User: An exposed tryptophan sits among charged side chains on the strands of this target, a nitroreductase family deazaflavin-dependent oxidoreductase from Nitrososphaerota. The binder is an antibody Fv.

Target sequence: MKFKAVLETKGRDTGKMHRVWLLAVKYEGKLYFSRRNTNSDWLKNAQKNPDVRIEFGGQSFAGRASLVSDDSLCKKISQLKYDDEKRANEPRVVLEVDYN

Starting Fv: VH: QVQLQQSDAELVKPGASVKISCKASGYTNTFEEFHWAKQKPEQGLEWIGYIDADRGITKYNEKFKGKATLTADKSSSTAYMQLNSLTSEDSAVYFCKRGLFGHWGQGTTLTVSS VL: DIQMTQSPASLSVSVGETVTITCRASENIRESLAWYQQKQGKSPQLLVYAADSLADGVPSRFSGSGSGTQYSLKINSLQSEDFGSYYCQHFKDDGFTFGGGTRLEIK

Structure prediction before any mutation:
Amino acid sequence: MKFKAVLETKGRDTGKMHRVWLLAVKYEGKLYFSRRNTNSDWLKNAQKNPDVRIEFGGQSFAGRASLVSDDSLCKKISQLKYDDEKRANEPRVVLEVDYN
Amino acid sequence: QVQLQQSDAELVKPGASVKISCKASGYTNTFEEFHWAKQKPEQGLEWIGYIDADRGITKYNEKFKGKATLTADKSSSTAYMQLNSLTSEDSAVYFCKRGLFGHWGQGTTLTVSS
Amino acid sequence: DIQMTQSPASLSVSVGETVTITCRASENIRESLAWYQQKQGKSPQLLVYAADSLADGVPSRFSGSGSGTQYSLKINSLQSEDFGSYYCQHFKDDGFTFGGGTRLEIK
Repeated sequence: MKFKAVLETKGRDTGKMHRVWLLAVKYEGKLYFSRRNTNSDWLKNAQKNPDVRIEFGGQSFAGRASLVSDDSLCKKISQLKYDDEKRANEPRVVLEVDYN
Repeated sequence: QVQLQQSDAELVKPGASVKISCKASGYTNTFEEFHWAKQKPEQGLEWIGYIDADRGITKYNEKFKGKATLTADKSSSTAYMQLNSLTSEDSAVYFCKRGLFGHWGQGTTLTVSS
Repeated sequence: DIQMTQSPASLSVSVGETVTITCRASENIRESLAWYQQKQGKSPQLLVYAADSLADGVPSRFSGSGSGTQYSLKINSLQSEDFGSYYCQHFKDDGFTFGGGTRLEIK
């Protein structure tokens, strides 16, 4: 299941909160965000400070972020995110957010 | 399930101060961020500011600096807005909202009567 | 501050008609926009977030669209319960200004 969500991360250099709208994938009770390279601020921020916040469906949650190291899970998330087979098979860095 | 309960309507004199409360209940594993908005009769919504009690952050719309003071009590999951030096321009319904997309409180009507 | 210009300010329409409400932002807000419905005497209710995503429980006759500085809320086949006021609000960074509102009245 995919939808737009807000990911809020703490700025790694400034300590200020950054909010970004991202396409999220909900899979097995967790939320996943992905991109093609590692140069995005939200990804760098979440790695430095894994205590994040997410907002979707009219609700807000505190979460714990981590990089997905399992290549098969990364591929699964990309396949759930993209309908186009070319995009679905491109390598991506995947951030997992465990929220509850 | 989740609820925001605001304090009762207030009738106050010009020059006074008032403190409006907003109590959150039914939330688990979430954070204490509250937004406040003002709505004068037959007018639009105006954002006042927010408080993030978990991080100790407060931010105001510049129009409301000095008028509004936002505080919170984490132990009771309650946010407060104090409005100072009241005039008839402060007569409005005031809403709290939890988070960016959270639910809104029922509103608190403030009437400043000379 | 990012200014949100909402139009029209009011609109008289009949049940069954299609309505479009617009918001223009003074700068690119990167789809960080929500739409609210407010019935008279009630609190605002979220309809759309992230410019085009329906909130839970919102009927599919509502849709949001737009990017950059231009955003729209569309109501297909208007129902009697849809009358009330509508507001956009942006969420870019720590700014949260509302549009001026649109009152939707029965004709």

How do they meet?

Reply: All structures and outcomes here are a structural model's predictions, unverified by experiment. Numbering is sequential along each chain; antibody residues are marked heavy or light, and all others are the target's.

Both chains touch the tryptophan, Trp21. Heavy CDR-H3 makes backbone hydrogen bonds to Glu55, while antibody carboxylates pair with Lys4, Arg19 and Arg53. Each design is compared with the parent sequence, the best so far.

User: Heavy Glu33 forms salt bridges with Arg19 and Arg53, light Ser32 hydrogen-bonds to Trp21, and light Phe91 grazes it. What consequence does heavy Glu33Gly + light Ser32Arg + light Phe91Leu have?

Reply: Predicted binding becomes much weaker, with no reliable placement of the Fv. Glycine removes both salt bridges and may leave a gap, but the three effects cannot be separated.

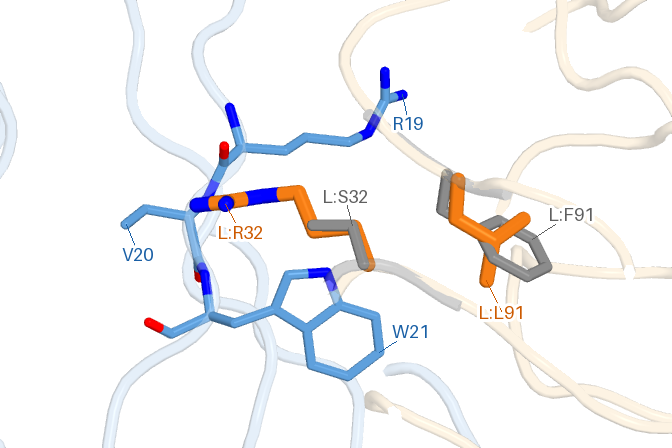
Light Ser32Arg and Phe91Leu are overlaid on the parent pose near Arg19 and Trp21, with old side chains gray, new ones orange and target residues blue. Only one of the repeated predictions is pictured each time, with dashes for its possible hydrogen bonds; the text follows the consensus of the predictions, so the two can differ.

User: Heavy Ile57 rests on Met17, and heavy Gly99 brushes Glu55 and Ser60. Explain what heavy Ile57Val + heavy Gly99Glu does.

Reply: It severely impairs predicted binding and leaves the pose uncertain. A new carboxylate near Glu55 could bring both crowding and repulsion.

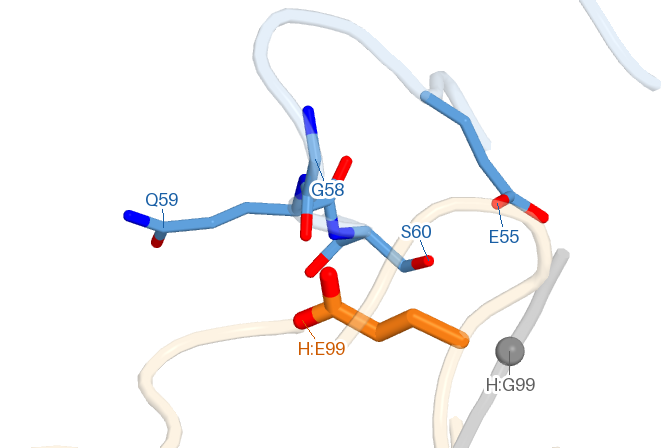
Heavy Gly99Glu is overlaid on the parent pose near Glu55 and Ser60.

User: Heavy Tyr50, light Ser53 and light Phe91 lightly touch Arg19, Lys4 and Trp21, respectively. Does heavy Tyr50Val + light Ser53Arg + light Phe91Leu make the Fv less sticky?

Reply: Yes, far less sticky in the model, with no dependable pose. Such faint contacts explain little, though arginine beside Lys4 may be repelled.

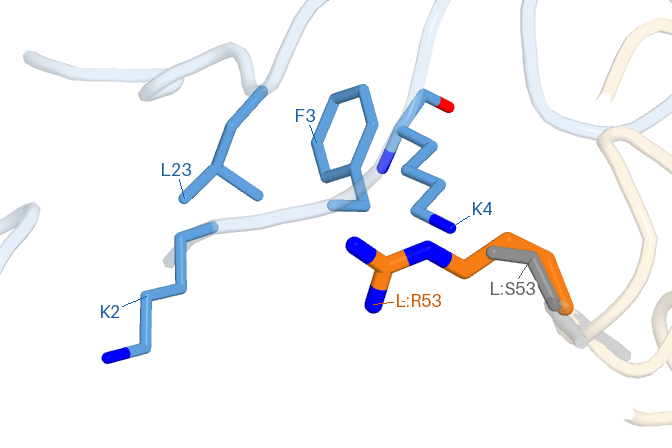
Light Ser53Arg is overlaid on the parent pose near Lys4.

User: Heavy Arg55 pairs with Glu8 and lies against Met17 and the like-charged Arg53; light Ser53 skims Lys4. Would heavy Arg55Tyr + light Ser53Tyr mature affinity?

Reply: No, predicted affinity erodes sharply, and no convincing complex emerges. Either the lost salt bridge or added bulk near Lys4 could be responsible.

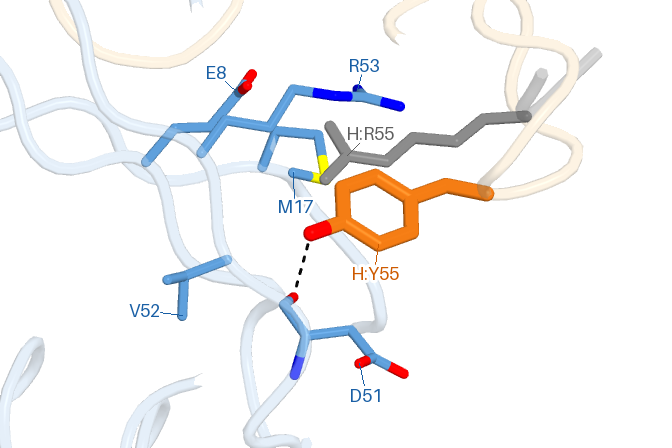
Heavy Arg55Tyr is shown near Glu8, Met17 and Arg53.

User: Heavy Phe31 lies against Arg53, Ser60 and Phe61, and light Ser32 bonds to Trp21. What follows from heavy Phe31Met + light Ser32Asn?

Reply: Binding is predicted to weaken, and the pose is unresolved. Flexible methionine or the longer asparagine may fit poorly. The starting sequence remains the parent.

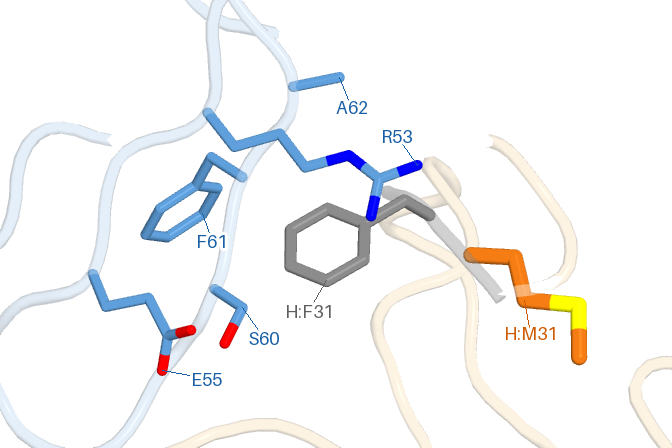
Heavy Phe31Met is overlaid on the parent pose near Arg53, Ser60 and Phe61.

User: Besides heavy Phe31 on that patch, heavy Phe101 contacts Val6, Trp21, Glu55 and Gly58. What does heavy Phe31Val + heavy Phe101Leu do?

Reply: It enhances predicted binding and becomes the parent sequence. Heavy Val31 keeps all three partners, and heavy Leu101 retains Trp21 and the backbone bond to Glu55. Light Tyr49 gains Lys4 but loses its hydrogen bond to Gly57, and heavy Glu33 releases Arg19. Compact side chains may seat more easily, though the contacts alone do not explain the gain.

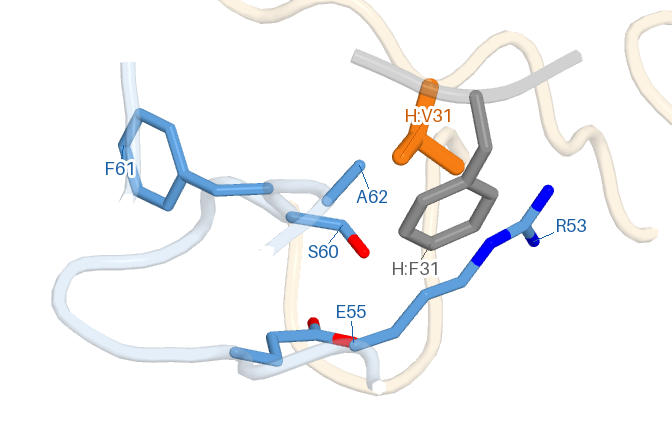
Heavy Phe31Val is shown beside Arg53, Ser60 and Phe61.

User: Heavy Leu101 now leans on Trp21, and light Asp52 pairs with Lys4. Is the Fv less sticky with heavy Leu101Met + light Asp52Glu?

Reply: Yes, it is predicted to be less sticky. Heavy Met101 trades Trp21 for packing on Glu55, and light Glu52 finds no stable partner, although heavy Glu33 regains Arg19. The Lys4 salt bridge seems to need aspartate's shorter reach.

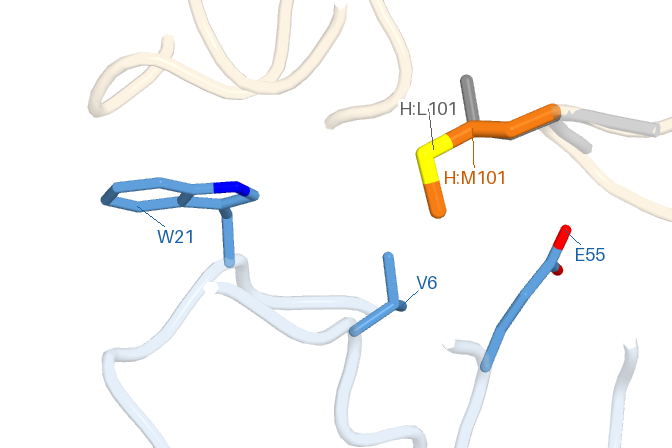
Heavy Leu101Met is shown with Val6, Trp21 and Glu55.

User: Heavy Arg55 still sits between Glu8 and Arg53, heavy Thr58 has no lasting contact, and light Ser32 now only grazes Trp21. Is heavy Arg55Tyr + heavy Thr58Ile + light Ser32Arg affinity-maturing?

Reply: Yes, predicted affinity matures, and this becomes the parent sequence. The pose shifts: heavy Tyr55 hydrogen-bonds to the backbones of Glu8 and Asp51 and nestles against Thr9, Lys10 and Met17. Light Arg32 lies on Trp21, while heavy Ile58 makes no steady contact. Removing a positive charge beside Arg53 may help too. The tyrosine and arginine each appeared in a weaker design, so context evidently matters.

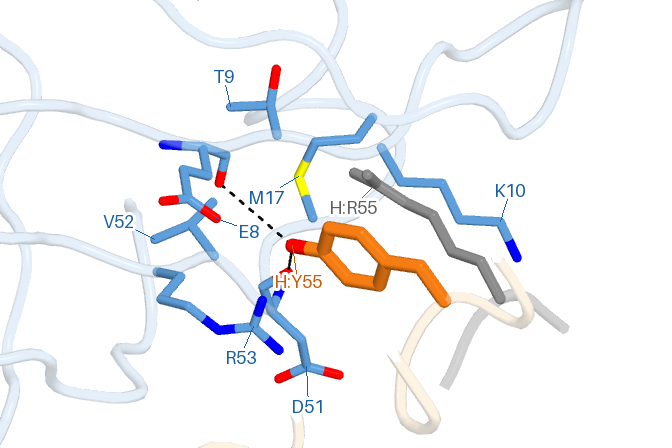
Heavy Arg55Tyr is shown near Glu8, Lys10, Met17 and Asp51, with the old binder overlaid on the new pose.

User: Light Arg32 covers Trp21, and light Asp56 meets Gly57 through packing and a backbone hydrogen bond. What consequence does light Arg32Trp + light Asp56Met have?

Reply: Modelled binding becomes much weaker. Light Trp32 spreads across Val6, Arg19, Val20 and Trp21, but light Met56 scarcely reaches Gly57, and heavy Tyr55 loses its bond to Glu8. The extra packing apparently cannot repay those lost backbone bonds.

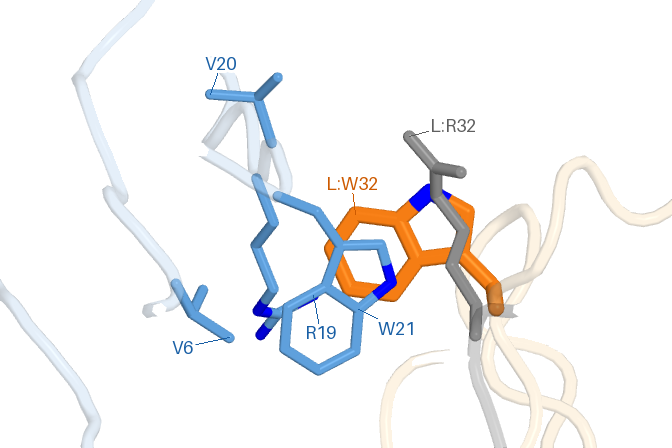
Light Arg32Trp is shown against Val6, Arg19, Val20 and Trp21.

User: Light Tyr49, a framework residue, bonds to the backbones of Lys4 and Gly57 and touches Phe56; light Ala50 fits against Lys4 and Trp21. Explain the effect of light Tyr49Leu + light Ala50Gly.

Reply: It badly impairs predicted binding, leaving no trustworthy pose. Leucine lacks the hydroxyl and glycine the methyl, which probably loosens this edge of the interface.

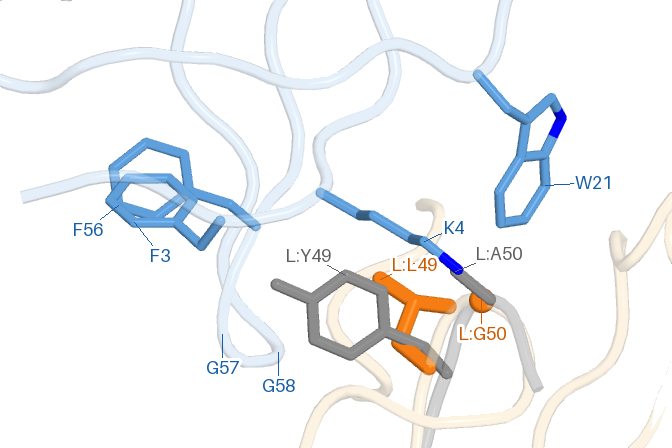
Light Tyr49Leu and Ala50Gly are overlaid on the parent pose near Lys4, Trp21 and Gly57.

User: Heavy Tyr55 bonds to Glu8 and Asp51, while light Ala55 just brushes Gly57. Does heavy Tyr55Thr + light Ala55Asn reduce stickiness?

Reply: Yes, greatly, according to a prediction that cannot settle on a pose. Threonine keeps a hydroxyl but is probably too short to span those backbone groups.

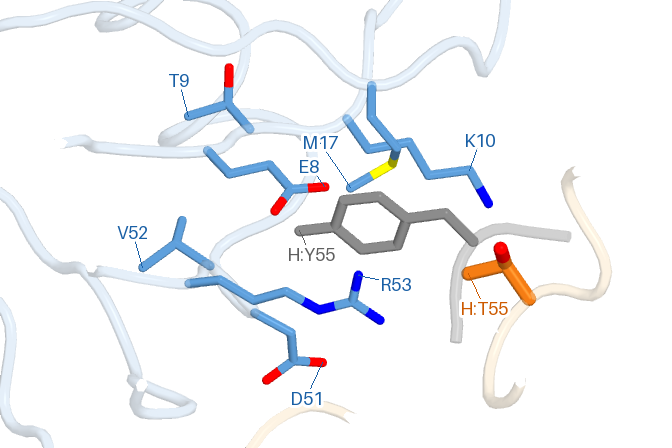
Heavy Tyr55Thr is shown near Glu8, Met17 and Asp51.

User: Heavy Thr30 grazes Ala62, heavy Glu32 grazes Arg53, and heavy Gly102 skims Glu55 and Gly58. Would heavy Thr30Arg + heavy Glu32Asp + heavy Gly102Ile mature affinity?

Reply: No, predicted affinity falls steeply, with no credible docking. The old contacts offer little explanation, though replacing glycine might distort CDR-H3.

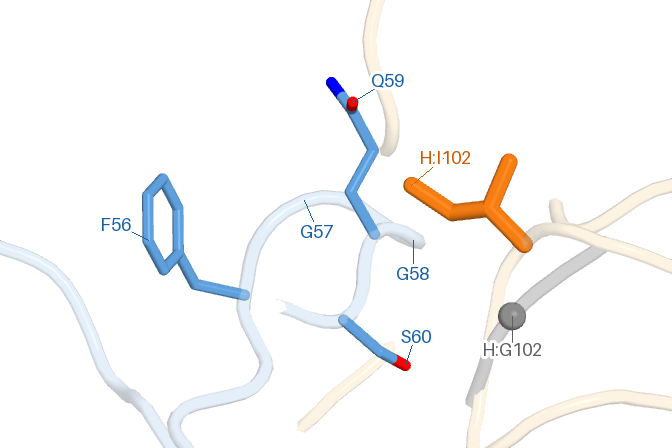
Heavy Gly102Ile is overlaid on the parent pose near Gly57 and Gly58.

User: Heavy Tyr50 lightly touches Met17 and Arg19, and heavy Leu100 sits among Val6, Arg19 and Trp21. How does heavy Tyr50His + heavy Leu100Phe affect binding?

Reply: It becomes much weaker in the model. Heavy Phe100 keeps those partners and adds packing on Glu55, and heavy His50 still brushes Arg19, but CDR-H2 loses contacts with Thr9, Lys16 and Met17. Either mutation might be displacing that loop.

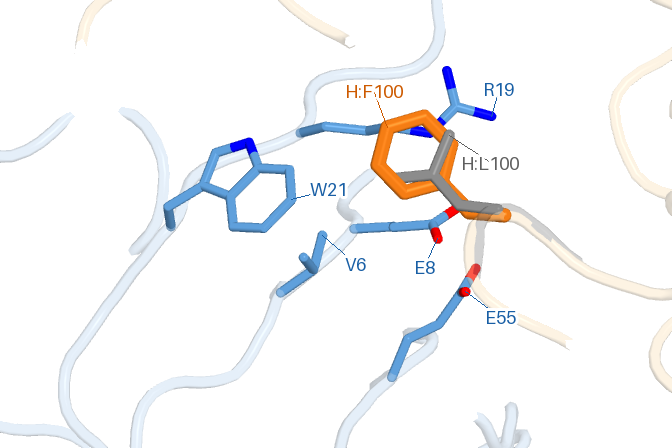
Heavy Leu100Phe is shown among Val6, Arg19, Trp21 and Glu55.

User: Heavy Glu33 pairs with Arg19 and Arg53 but lies close to Glu8 and Glu55; light Phe91 now rests on Trp21. Explain what heavy Glu33Leu + light Phe91Leu does.

Reply: It enhances predicted binding and is carried forward as the parent sequence. Heavy Leu33 lies against Arg53, light Leu91 keeps Trp21, and heavy Leu101 swaps Trp21 for packing on Glu55. Relief from repulsion may outweigh the lost salt bridges, with leucine filling space that glycine could not. Neither mutation is tested alone.

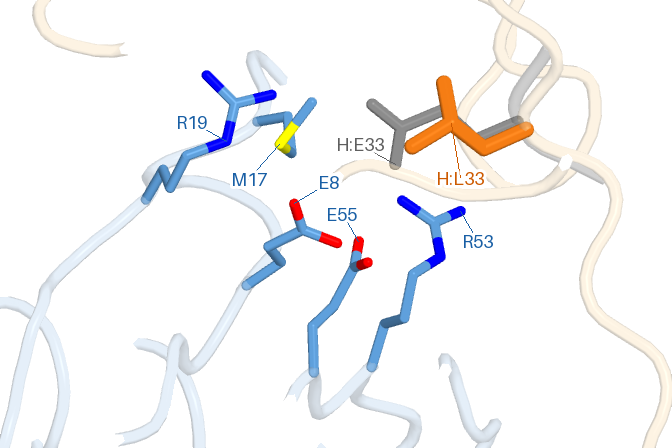
Heavy Glu33Leu is shown among Glu8, Arg19, Arg53 and Glu55.

User: Heavy Ile57 contacts Lys16 and Met17, heavy Arg98 bonds to the Ser60 backbone, and light Tyr49 holds Lys4 and Gly57. Is heavy Ile57Phe + heavy Arg98Gly + light Tyr49Asn less sticky?

Reply: Yes, it is expected to be far less sticky, and its pose is undetermined. Two long hydrogen-bonding side chains disappear together, plausibly removing anchors on both chains.

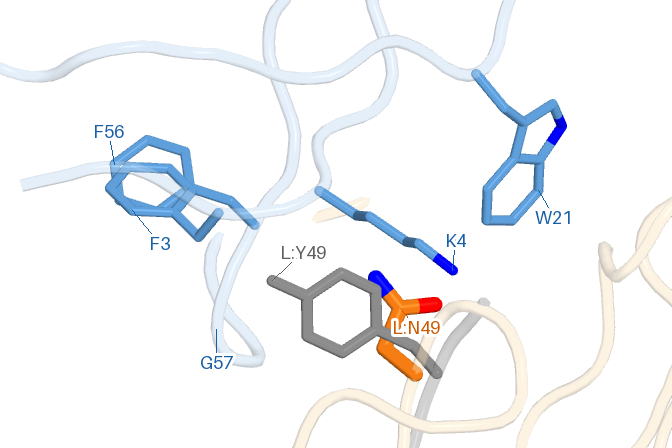
Light Tyr49Asn is overlaid on the parent pose near Lys4, Phe56 and Gly57.

User: Heavy Gly99 skims Glu55 and Ser60, and light Ala50 tucks against Lys4 and Trp21. Does heavy Gly99Val + light Ala50Lys count as affinity-maturing?

Reply: No, computed affinity erodes heavily, without a reliable pose. Both positions may lack room, and the new lysine would sit beside Lys4.

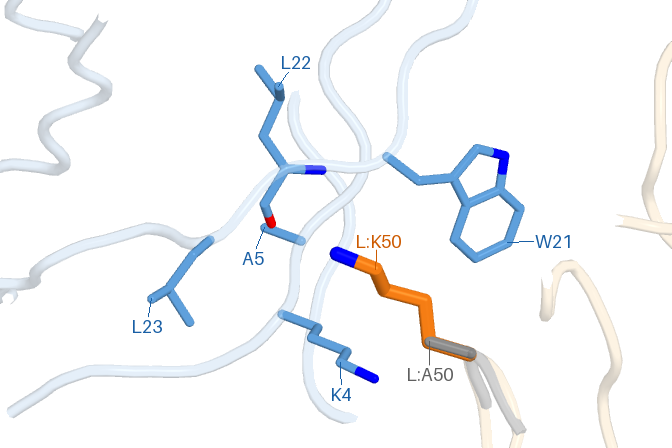
Light Ala50Lys is overlaid on the parent pose near Lys4 and Trp21.

User: Which design is best overall?

Reply: It carries heavy Phe31Val + Glu33Leu + Arg55Tyr + Thr58Ile + Phe101Leu and light Ser32Arg + Phe91Leu. Its predicted binding is far stronger than the starting Fv's, and the interface is modelled with confidence.

Final Fv: VH: QVQLQQSDAELVKPGASVKISCKASGYTNTVELFHWAKQKPEQGLEWIGYIDADYGIIKYNEKFKGKATLTADKSSSTAYMQLNSLTSEDSAVYFCKRGLLGHWGQGTTLTVSS VL: DIQMTQSPASLSVSVGETVTITCRASENIRERLAWYQQKQGKSPQLLVYAADSLADGVPSRFSGSGSGTQYSLKINSLQSEDFGSYYCQHLKDDGFTFGGGTRLEIK

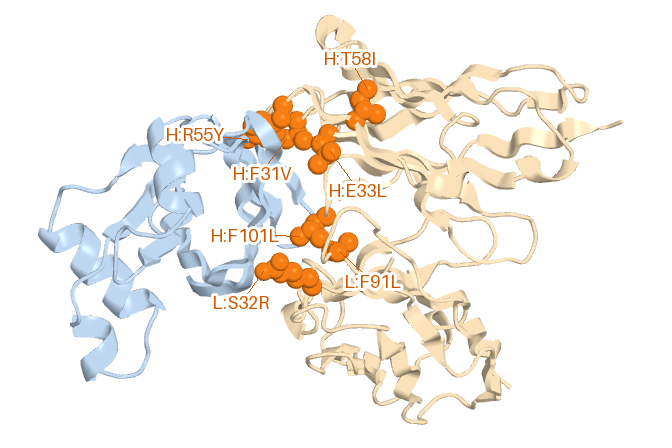
The final complex shows the target in pale blue, the binder in pale orange and the changed side chains as orange spheres.

User: What does this target want from a binder?

Reply: The predictions favor hydrogen bonds to its backbone: from heavy Tyr55 to Glu8 and Asp51, light Tyr49 to Lys4 and Gly57, light Asp56 to Gly57, heavy Arg98 to Ser60, and heavy Asn29 to Ala62 and Tyr99. The backbones of heavy Leu100 and Leu101 also hold Glu55.

Around Trp21, they favor modest aliphatic side chains at heavy 100 and light 50 and 91, alongside light Arg32. Compact hydrophobic residues also suit heavy 31, on Ser60 and Phe61, and heavy 33, where neighboring target charges are mixed. Aspartates supply the salt bridges: heavy 52 and 54 to Arg53, light 52 to Lys4, and light 94 to Arg19.

The predictions disfavor shortening either anchoring tyrosine, replacing heavy Gly99 or Gly102, placing positive charge beside Lys4, and putting larger aromatics at heavy 100 or light 32. Since every design combines mutations, these preferences remain inferences.